# Designing a minibinder against an EcoRII C-terminal domain protein

The target is the restriction endonuclease type II EcoRII C-terminal domain-containing protein from Gammaproteobacteria.

Target sequence: MNLLRWPILSAIAVNPEPGSRWNCTLEHLFIEHGLRHFATQAITEGNKKPDFLFPSAGAYHDTEFPVENLRMLAVKTTCKDRWRQILNEADKIHQVHLFTLQEGVSLAQYREMRESGVRLVVPSSLHKKYPEAVRAELMTLGAFIAELTGLYADIP

Starting binder sequence: MSDDDDEELDRLIKLLFKDPEFRRLAKDFIRNLSPVNKGRLIRHITRVLRKNGKSDDQIFDVIVFLFFRSDEESKEEFLRIIEAIEEEEKKQ

Every structure and every difference in binding described here is computed, not measured.

## Helix 4 and the amino terminus

Round 1 makes V64H/F68L/I81V in the binder, and the modelled complex appears far less stable than that of the starting design. V64 and F68 both rest on target L101. After the change, H64 meets target W22, L101 and L126, L68 moves to target A13 and P16, and V81 trades target I8 for W6. A polar histidine may suit this greasy patch poorly, though its effect is not isolated. The starting sequence remains the working design, the one on which each round builds.

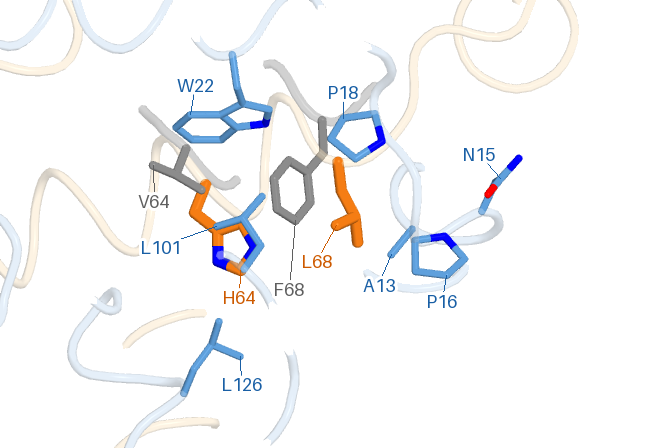
F68L and V64H near target A13, P16, W22 and L101, with old side chains gray, new ones orange and target residues blue. Each close-up shows one of several predicted models, with close polar atoms joined by dashes; the description keeps to bonds found in a majority of the models.

Round 2 brings D6Y/F67I/D71A: predicted binding deteriorates. Binder D6 forms a salt bridge with target K128, whereas Y6 lies against target L9 and hydrogen-bonds to target K129. I67 still touches target T25, and position 71 has no steady partner in either form. Losing the charge pair is a plausible cost, and the changes are dropped.

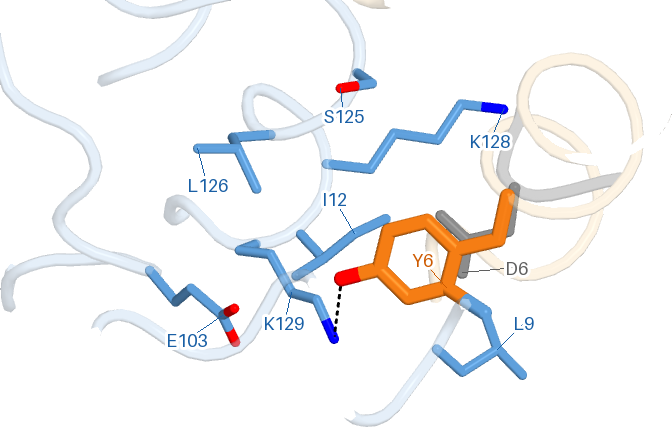
D6Y beside target L9, K128 and K129.

On the prediction for round 3, S2N/D57Q/I85L would make binding much weaker. Binder D57 hydrogen-bonds to target T140 and the backbone of G142, but Q57 bonds to target S124 instead. N2 gives up the hold that S2 has on target K128, while position 85 stays out of steady contact. A short carboxylate is a good acceptor for hydroxyls and backbone amides, which may explain part of the loss.

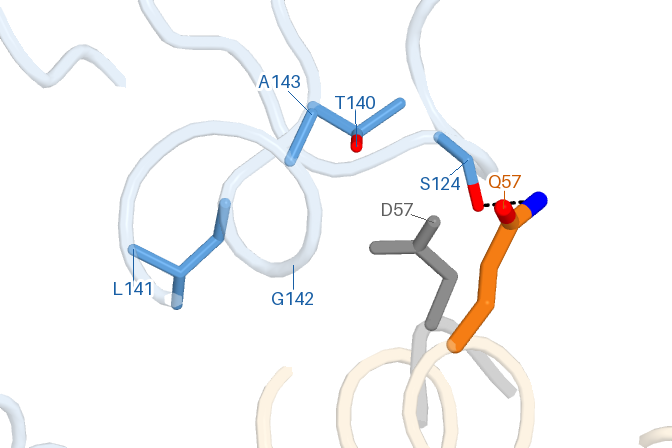
D57Q among target S124, T140 and G142.

In round 4, the D61E/F65M variant is expected to lose affinity. Like D61, E61 hydrogen-bonds to target S124 and S125. M65 keeps target L9 but exchanges I8 for I12, and binder V64 leaves target L101 as the binder shifts. A longer acid or the missing aromatic ring could each unsettle the seating of helix 4.

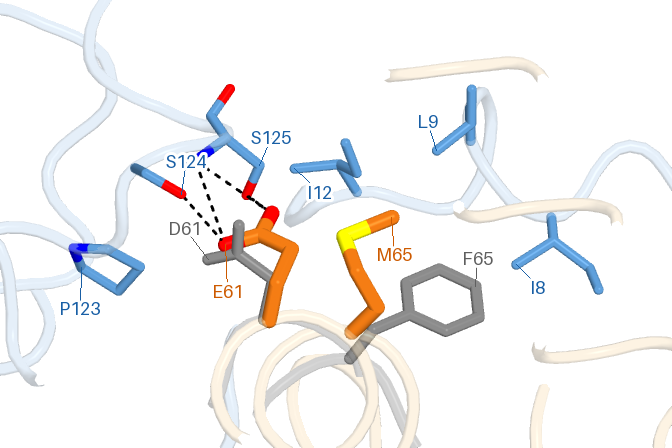
D61E and F65M with target I8, L9, I12, S124 and S125.

## Helices 3 and 4 against the target helix

Carrying R43V/F60R/D61E, the round 5 complex appears far less stable in the prediction. The variant cannot be placed reliably, so only the old contacts offer clues. Binder R43 forms a salt bridge with target E32, and F60 nestles among target L29, H33, L141, G142 and I145. Valine cannot make that bridge, and arginine would bring a charge into a mostly nonpolar pocket.

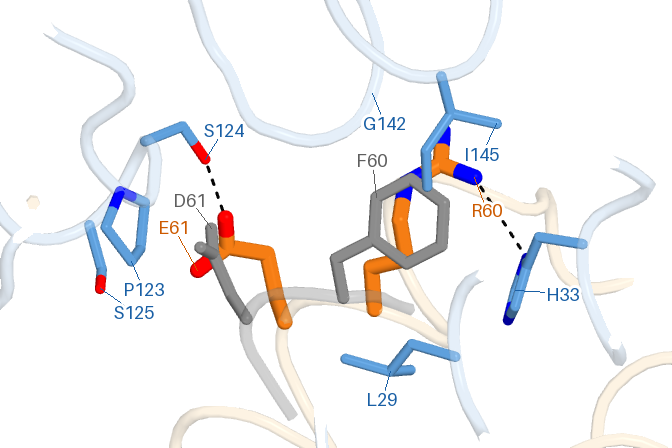
F60R and D61E with target L29, H33, S124, S125 and I145.

Round 6 tries K38R/R43V/D61E: computed binding falls sharply, again without a dependable structure. In the working design, K38 lies along target C24 and H28 and hydrogen-bonds to target T25, a fit that the broader arginine tip might disturb. This round shares R43V/D61E with the previous one, which casts suspicion on the pair without separating its members.

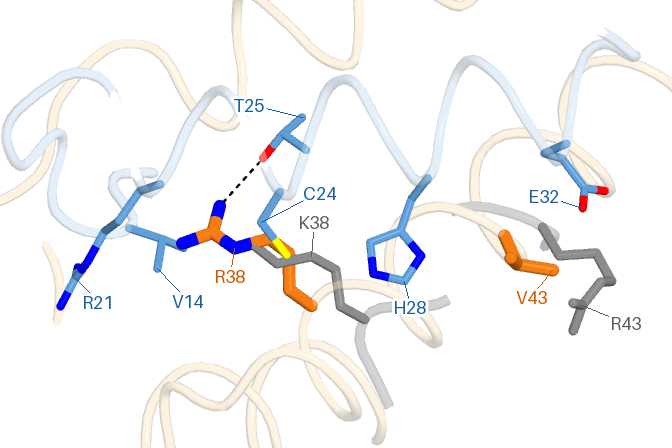
K38R and R43V facing target C24, T25, H28 and E32.

## Helix 1 and the nonpolar face of helix 4

As modelled in round 7, K14R/R43K/F68M would leave binding about the same. R14 keeps the contact with target L4, and K43 still touches target E32, although the salt bridge goes. M68 leaves target L101 and only grazes a region that includes target P16 and W22. Neither the bridge nor the ring seems indispensable in this combination, but the working design stays as it is.

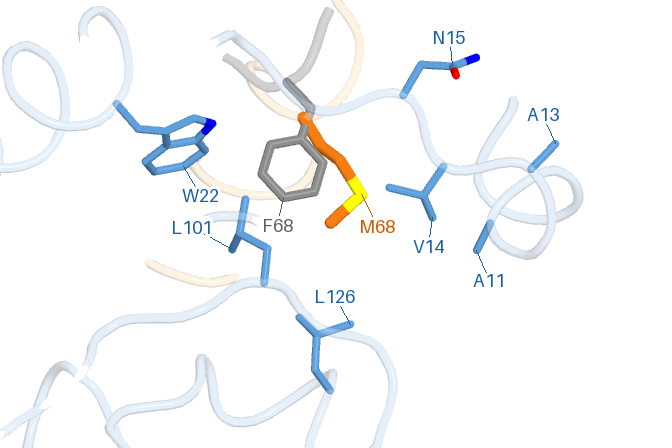
F68M near target N15, W22, L101 and L126.

The L9W/F17L variant of round 8 is predicted to keep roughly the same affinity, and is not adopted. Neither binder position has a steady partner beforehand. Afterward, W9 merely brushes target S125 and L17 brushes target L3. Both appear to lie at the margin of the interface, where a change in size can matter little.

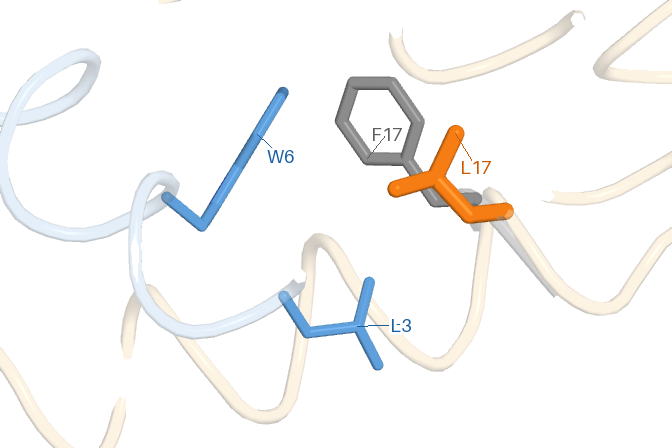
F17L beside target L3 and W6.

With V64D/S70V in round 9, the computed complex looks far less stable, and its arrangement is uncertain. Binder S70 sits in a loop with no steady target contact, whereas V64 rests on target L101. Burying a carboxylate against leucine strips away its water without supplying a partner, so V64D is the likelier cause.

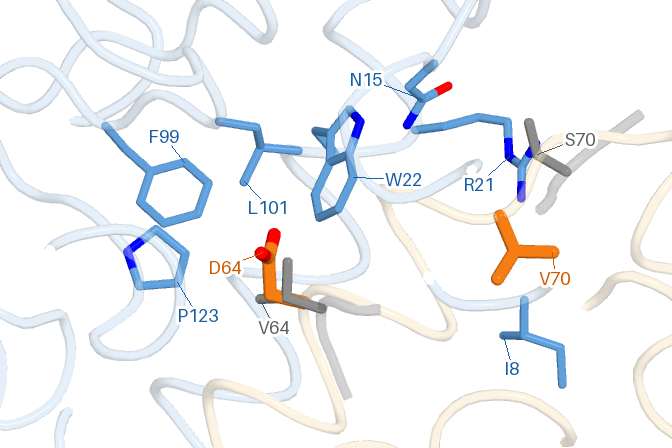
S70V and V64D, overlaid on the working design's pose, near target W22, F99 and L101.

Round 10 introduces S2L/F60Y/S74A: predicted binding deteriorates greatly, and no trustworthy placement emerges. In the working design, S2 contacts target K128, F60 fills the pocket beside target L29 and H33, and S74 has no steady partner. These contacts do not reveal which change, or which combination, does the damage.

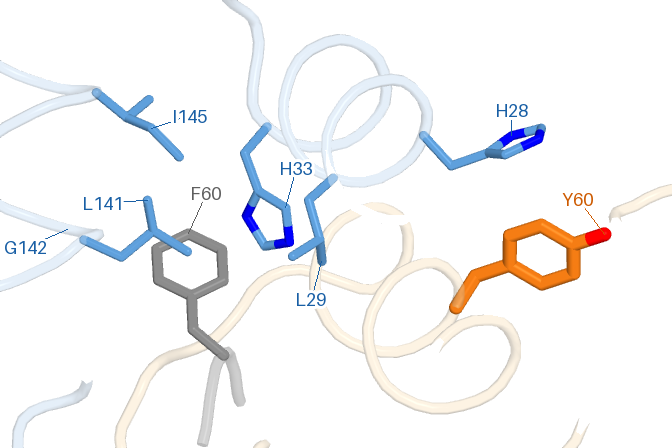
F60Y, overlaid on the working design's pose, among target L29, H33, L141 and I145.

On the prediction for round 11, F60Y/F68M would make binding stronger. Y60 retains the pocket contacts of phenylalanine and adds a hydrogen bond to target H33. The binder shifts, and position 68 moves from target L101 to target T25, L26 and F99. Tyrosine seems suited to a greasy pocket with a polar edge, and flexible methionine may adapt to the new seating. Each change has already appeared in a set that brought no gain, so context evidently matters and neither earns sole credit. Both enter the working design.

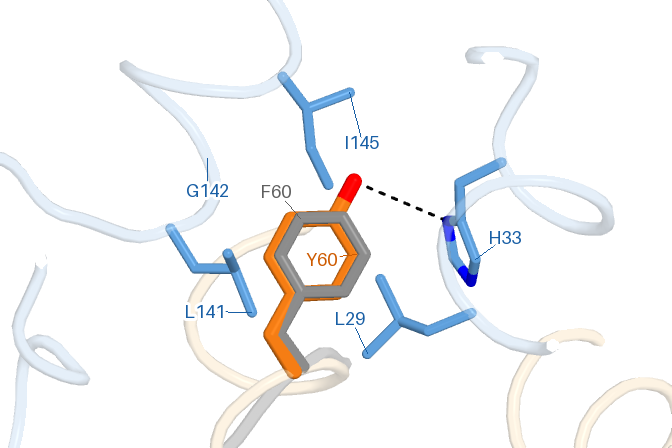
F60Y with target L29, H33, L141, G142 and I145.

## The ends of helix 4 and helix 1

In round 12, the K18E/M68Q variant is expected to lose much of its affinity, and its position on the target is unresolved. In the new working design, K18 touches target L4 and M68 lies against target T25, L26 and F99. Glutamine is close to methionine in length, but its amide probably suits leucine and phenylalanine less well. The charge reversal at binder position 18 may also contribute.

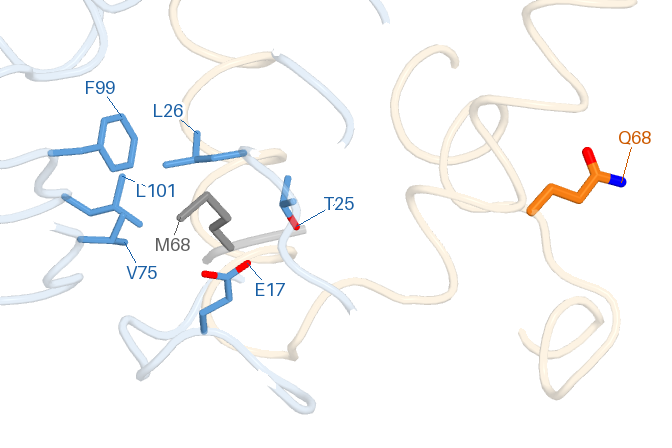
M68Q, superimposed on the working design's pose, near target T25, L26 and F99.

Carrying K18Y/R69I, the round 13 complex is modelled as far less stable, with no reliable geometry. Binder R69 in the working design leans on target L101 and forms a salt bridge with target E103. Isoleucine cannot pair with that acid, which is one possible cost. A bulky tyrosine beside target L4 is another.

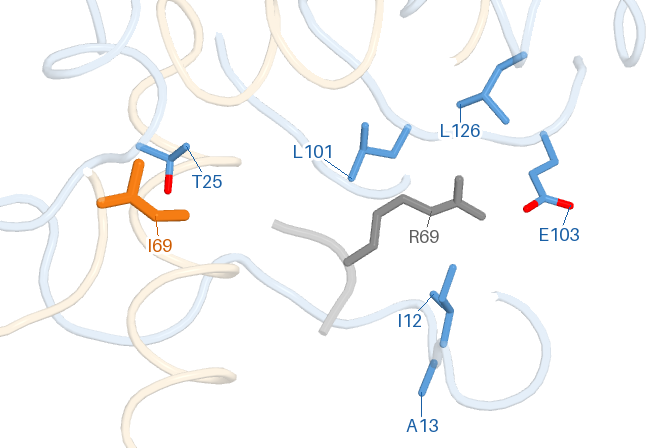
R69I, superimposed on the working design's pose, near target L101 and E103.

Round 14 makes D57E/R69Y: computed binding drops steeply. E57 preserves the hydrogen bonds to target T140 and G142 but no longer touches target S124. Y69 turns from target E103 to the target stretch from I12 to N15, and binder M68 loses target T25 and L26. Both replacements of R69 remove its charge and accompany large losses, suggesting that the bridge matters, although neither is tested alone.

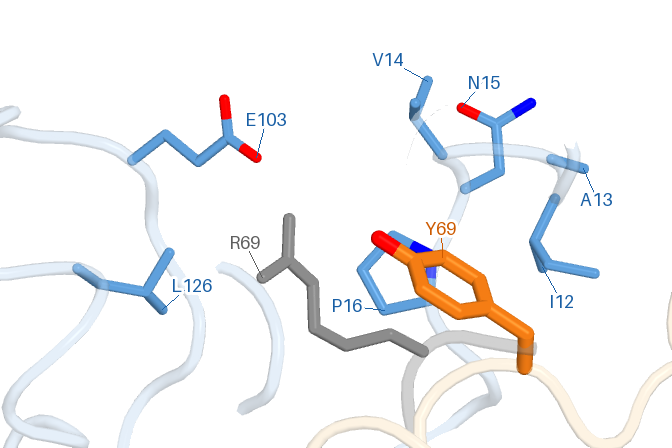
R69Y with target I12, A13, V14, N15 and E103.

## The central interface and its borders

According to the round 15 prediction, G39D/I63K would weaken binding greatly. Binder G39 only skims target H28, and D39 finds no steady partner. K63 keeps the contact of I63 with target L29, adding a salt bridge to target E32 and a hydrogen bond to target H33. However, binder R43 loses its bridge to that same glutamate, and binder T46 its bond to that histidine. The lysine seems to displace existing partners while putting a charge beside a leucine.

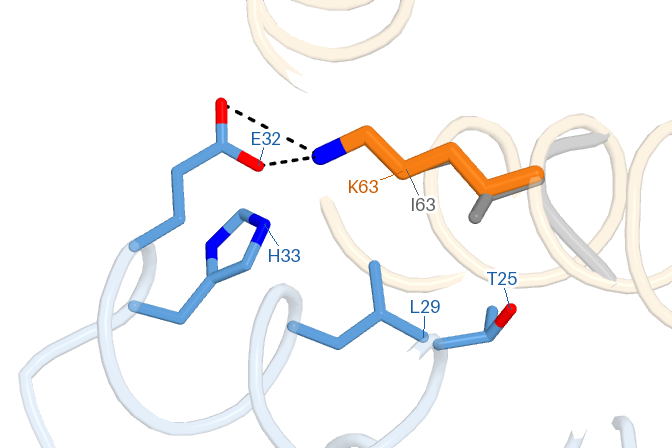
I63K among target T25, L29, E32 and H33.

The L9V/K14E/V64F variant of round 16 is predicted to lose affinity. Where V64 touches target F99 and L101, F64 spreads across target W22, T25, L26, L29, F99 and L141. The binder shifts, and its F67 and M68 both leave target T25, so the ring may crowd its neighbours. In helix 1, V9 loses contact with target L9, and E14 swaps a hydrogen bond to the target L4 backbone for a salt bridge with target R5. Binder D5 also releases target K128.

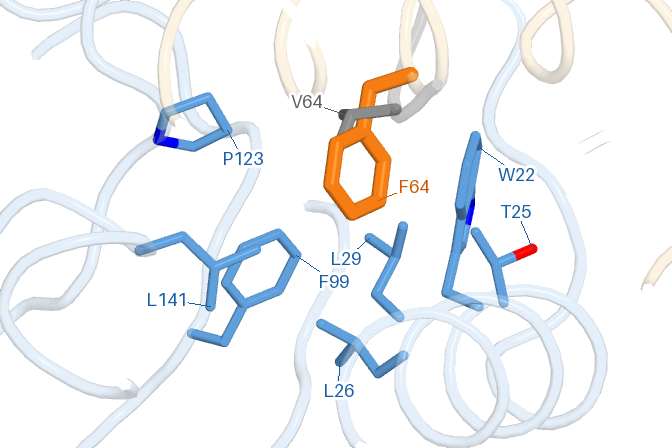
V64F surrounded by target W22, T25, L26, L29, F99 and L141.

With S2L/P35S/V64I in round 17, the modelled complex appears more stable. L2 leaves target K128 for the nonpolar target P7 and L9, while binder D3 gains a salt bridge to that lysine. S35 hydrogen-bonds to target H28, which P35 scarcely reaches. I64 keeps target F99 and exchanges L101 for P123, perhaps a fit for a modestly larger side chain. Any of these could help, and all three pass into the working design.

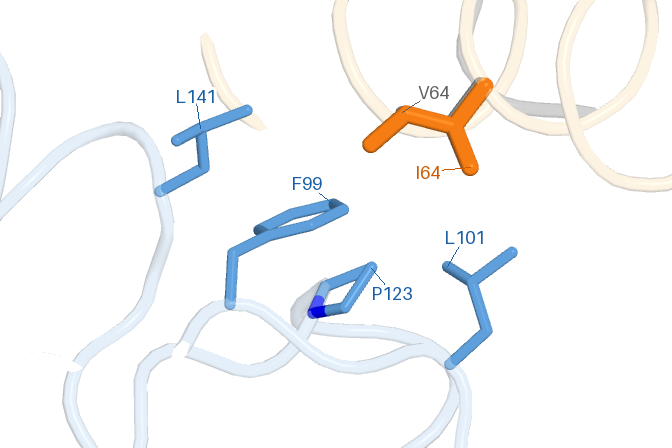
V64I with target F99, L101, P123 and L141.

Round 18 tests D57W/F67L: predicted binding deteriorates severely, and the changes are discarded. W57 touches target S124 but lacks the aspartate's hydrogen bonds to target T140 and G142. L67 still meets target T25, so the contacts point mainly toward position 57.

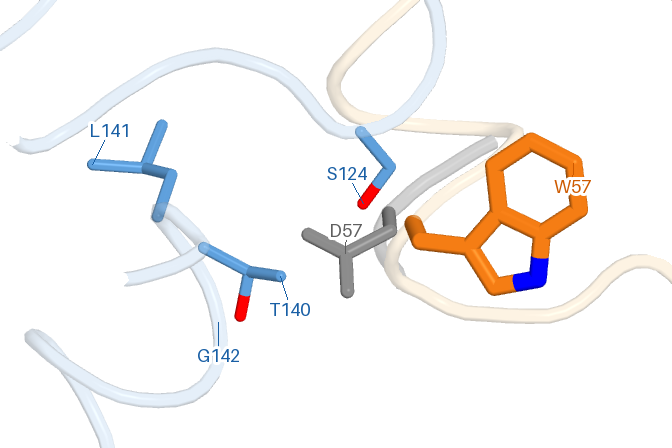
D57W beside target S124, T140, L141 and G142.

## The whole interface

The best design by prediction is that of round 17, which differs from the start by S2L/P35S/F60Y/V64I/F68M.

Final binder sequence: MLDDDDEELDRLIKLLFKDPEFRRLAKDFIRNLSSVNKGRLIRHITRVLRKNGKSDDQIYDVIIFLFMRSDEESKEEFLRIIEAIEEEEKKQ

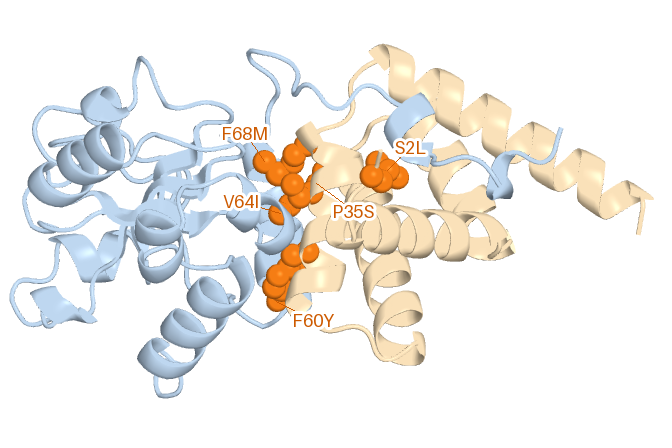
The whole final complex, with the target pale blue, the binder pale orange and the side chains that differ from the start as orange spheres.

The predictions favor a binder whose helix 4 presents a largely nonpolar face. This means an aromatic ring at 60, with tyrosine able to bond to target H33, isoleucine at 63 against target L29, a medium-sized aliphatic side chain at 64 and methionine at 68 near target F99. Binder F65 and F67 flank this core.

Around it, they favor closely matched polar groups: aspartate at 57 for target T140 and G142, aspartate at 61 for target S124 and S125, and arginine at 69 for target E103. On helix 3, S35 and K38 serve target H28 and T25, and a basic residue at 43 faces target E32. Near the binder's amino terminus, acids pair with target K128 while L2 covers target P7 and L9.

The predictions argue against charged or strongly polar side chains in the core, a large ring at 64, longer replacements for the aspartates at 57 and 61, and removal of the charges at 6, 43 or 69. Because every round combines changes, these preferences are inferences from sets of changes, and a new contact is worth judging by what it displaces as well as what it adds.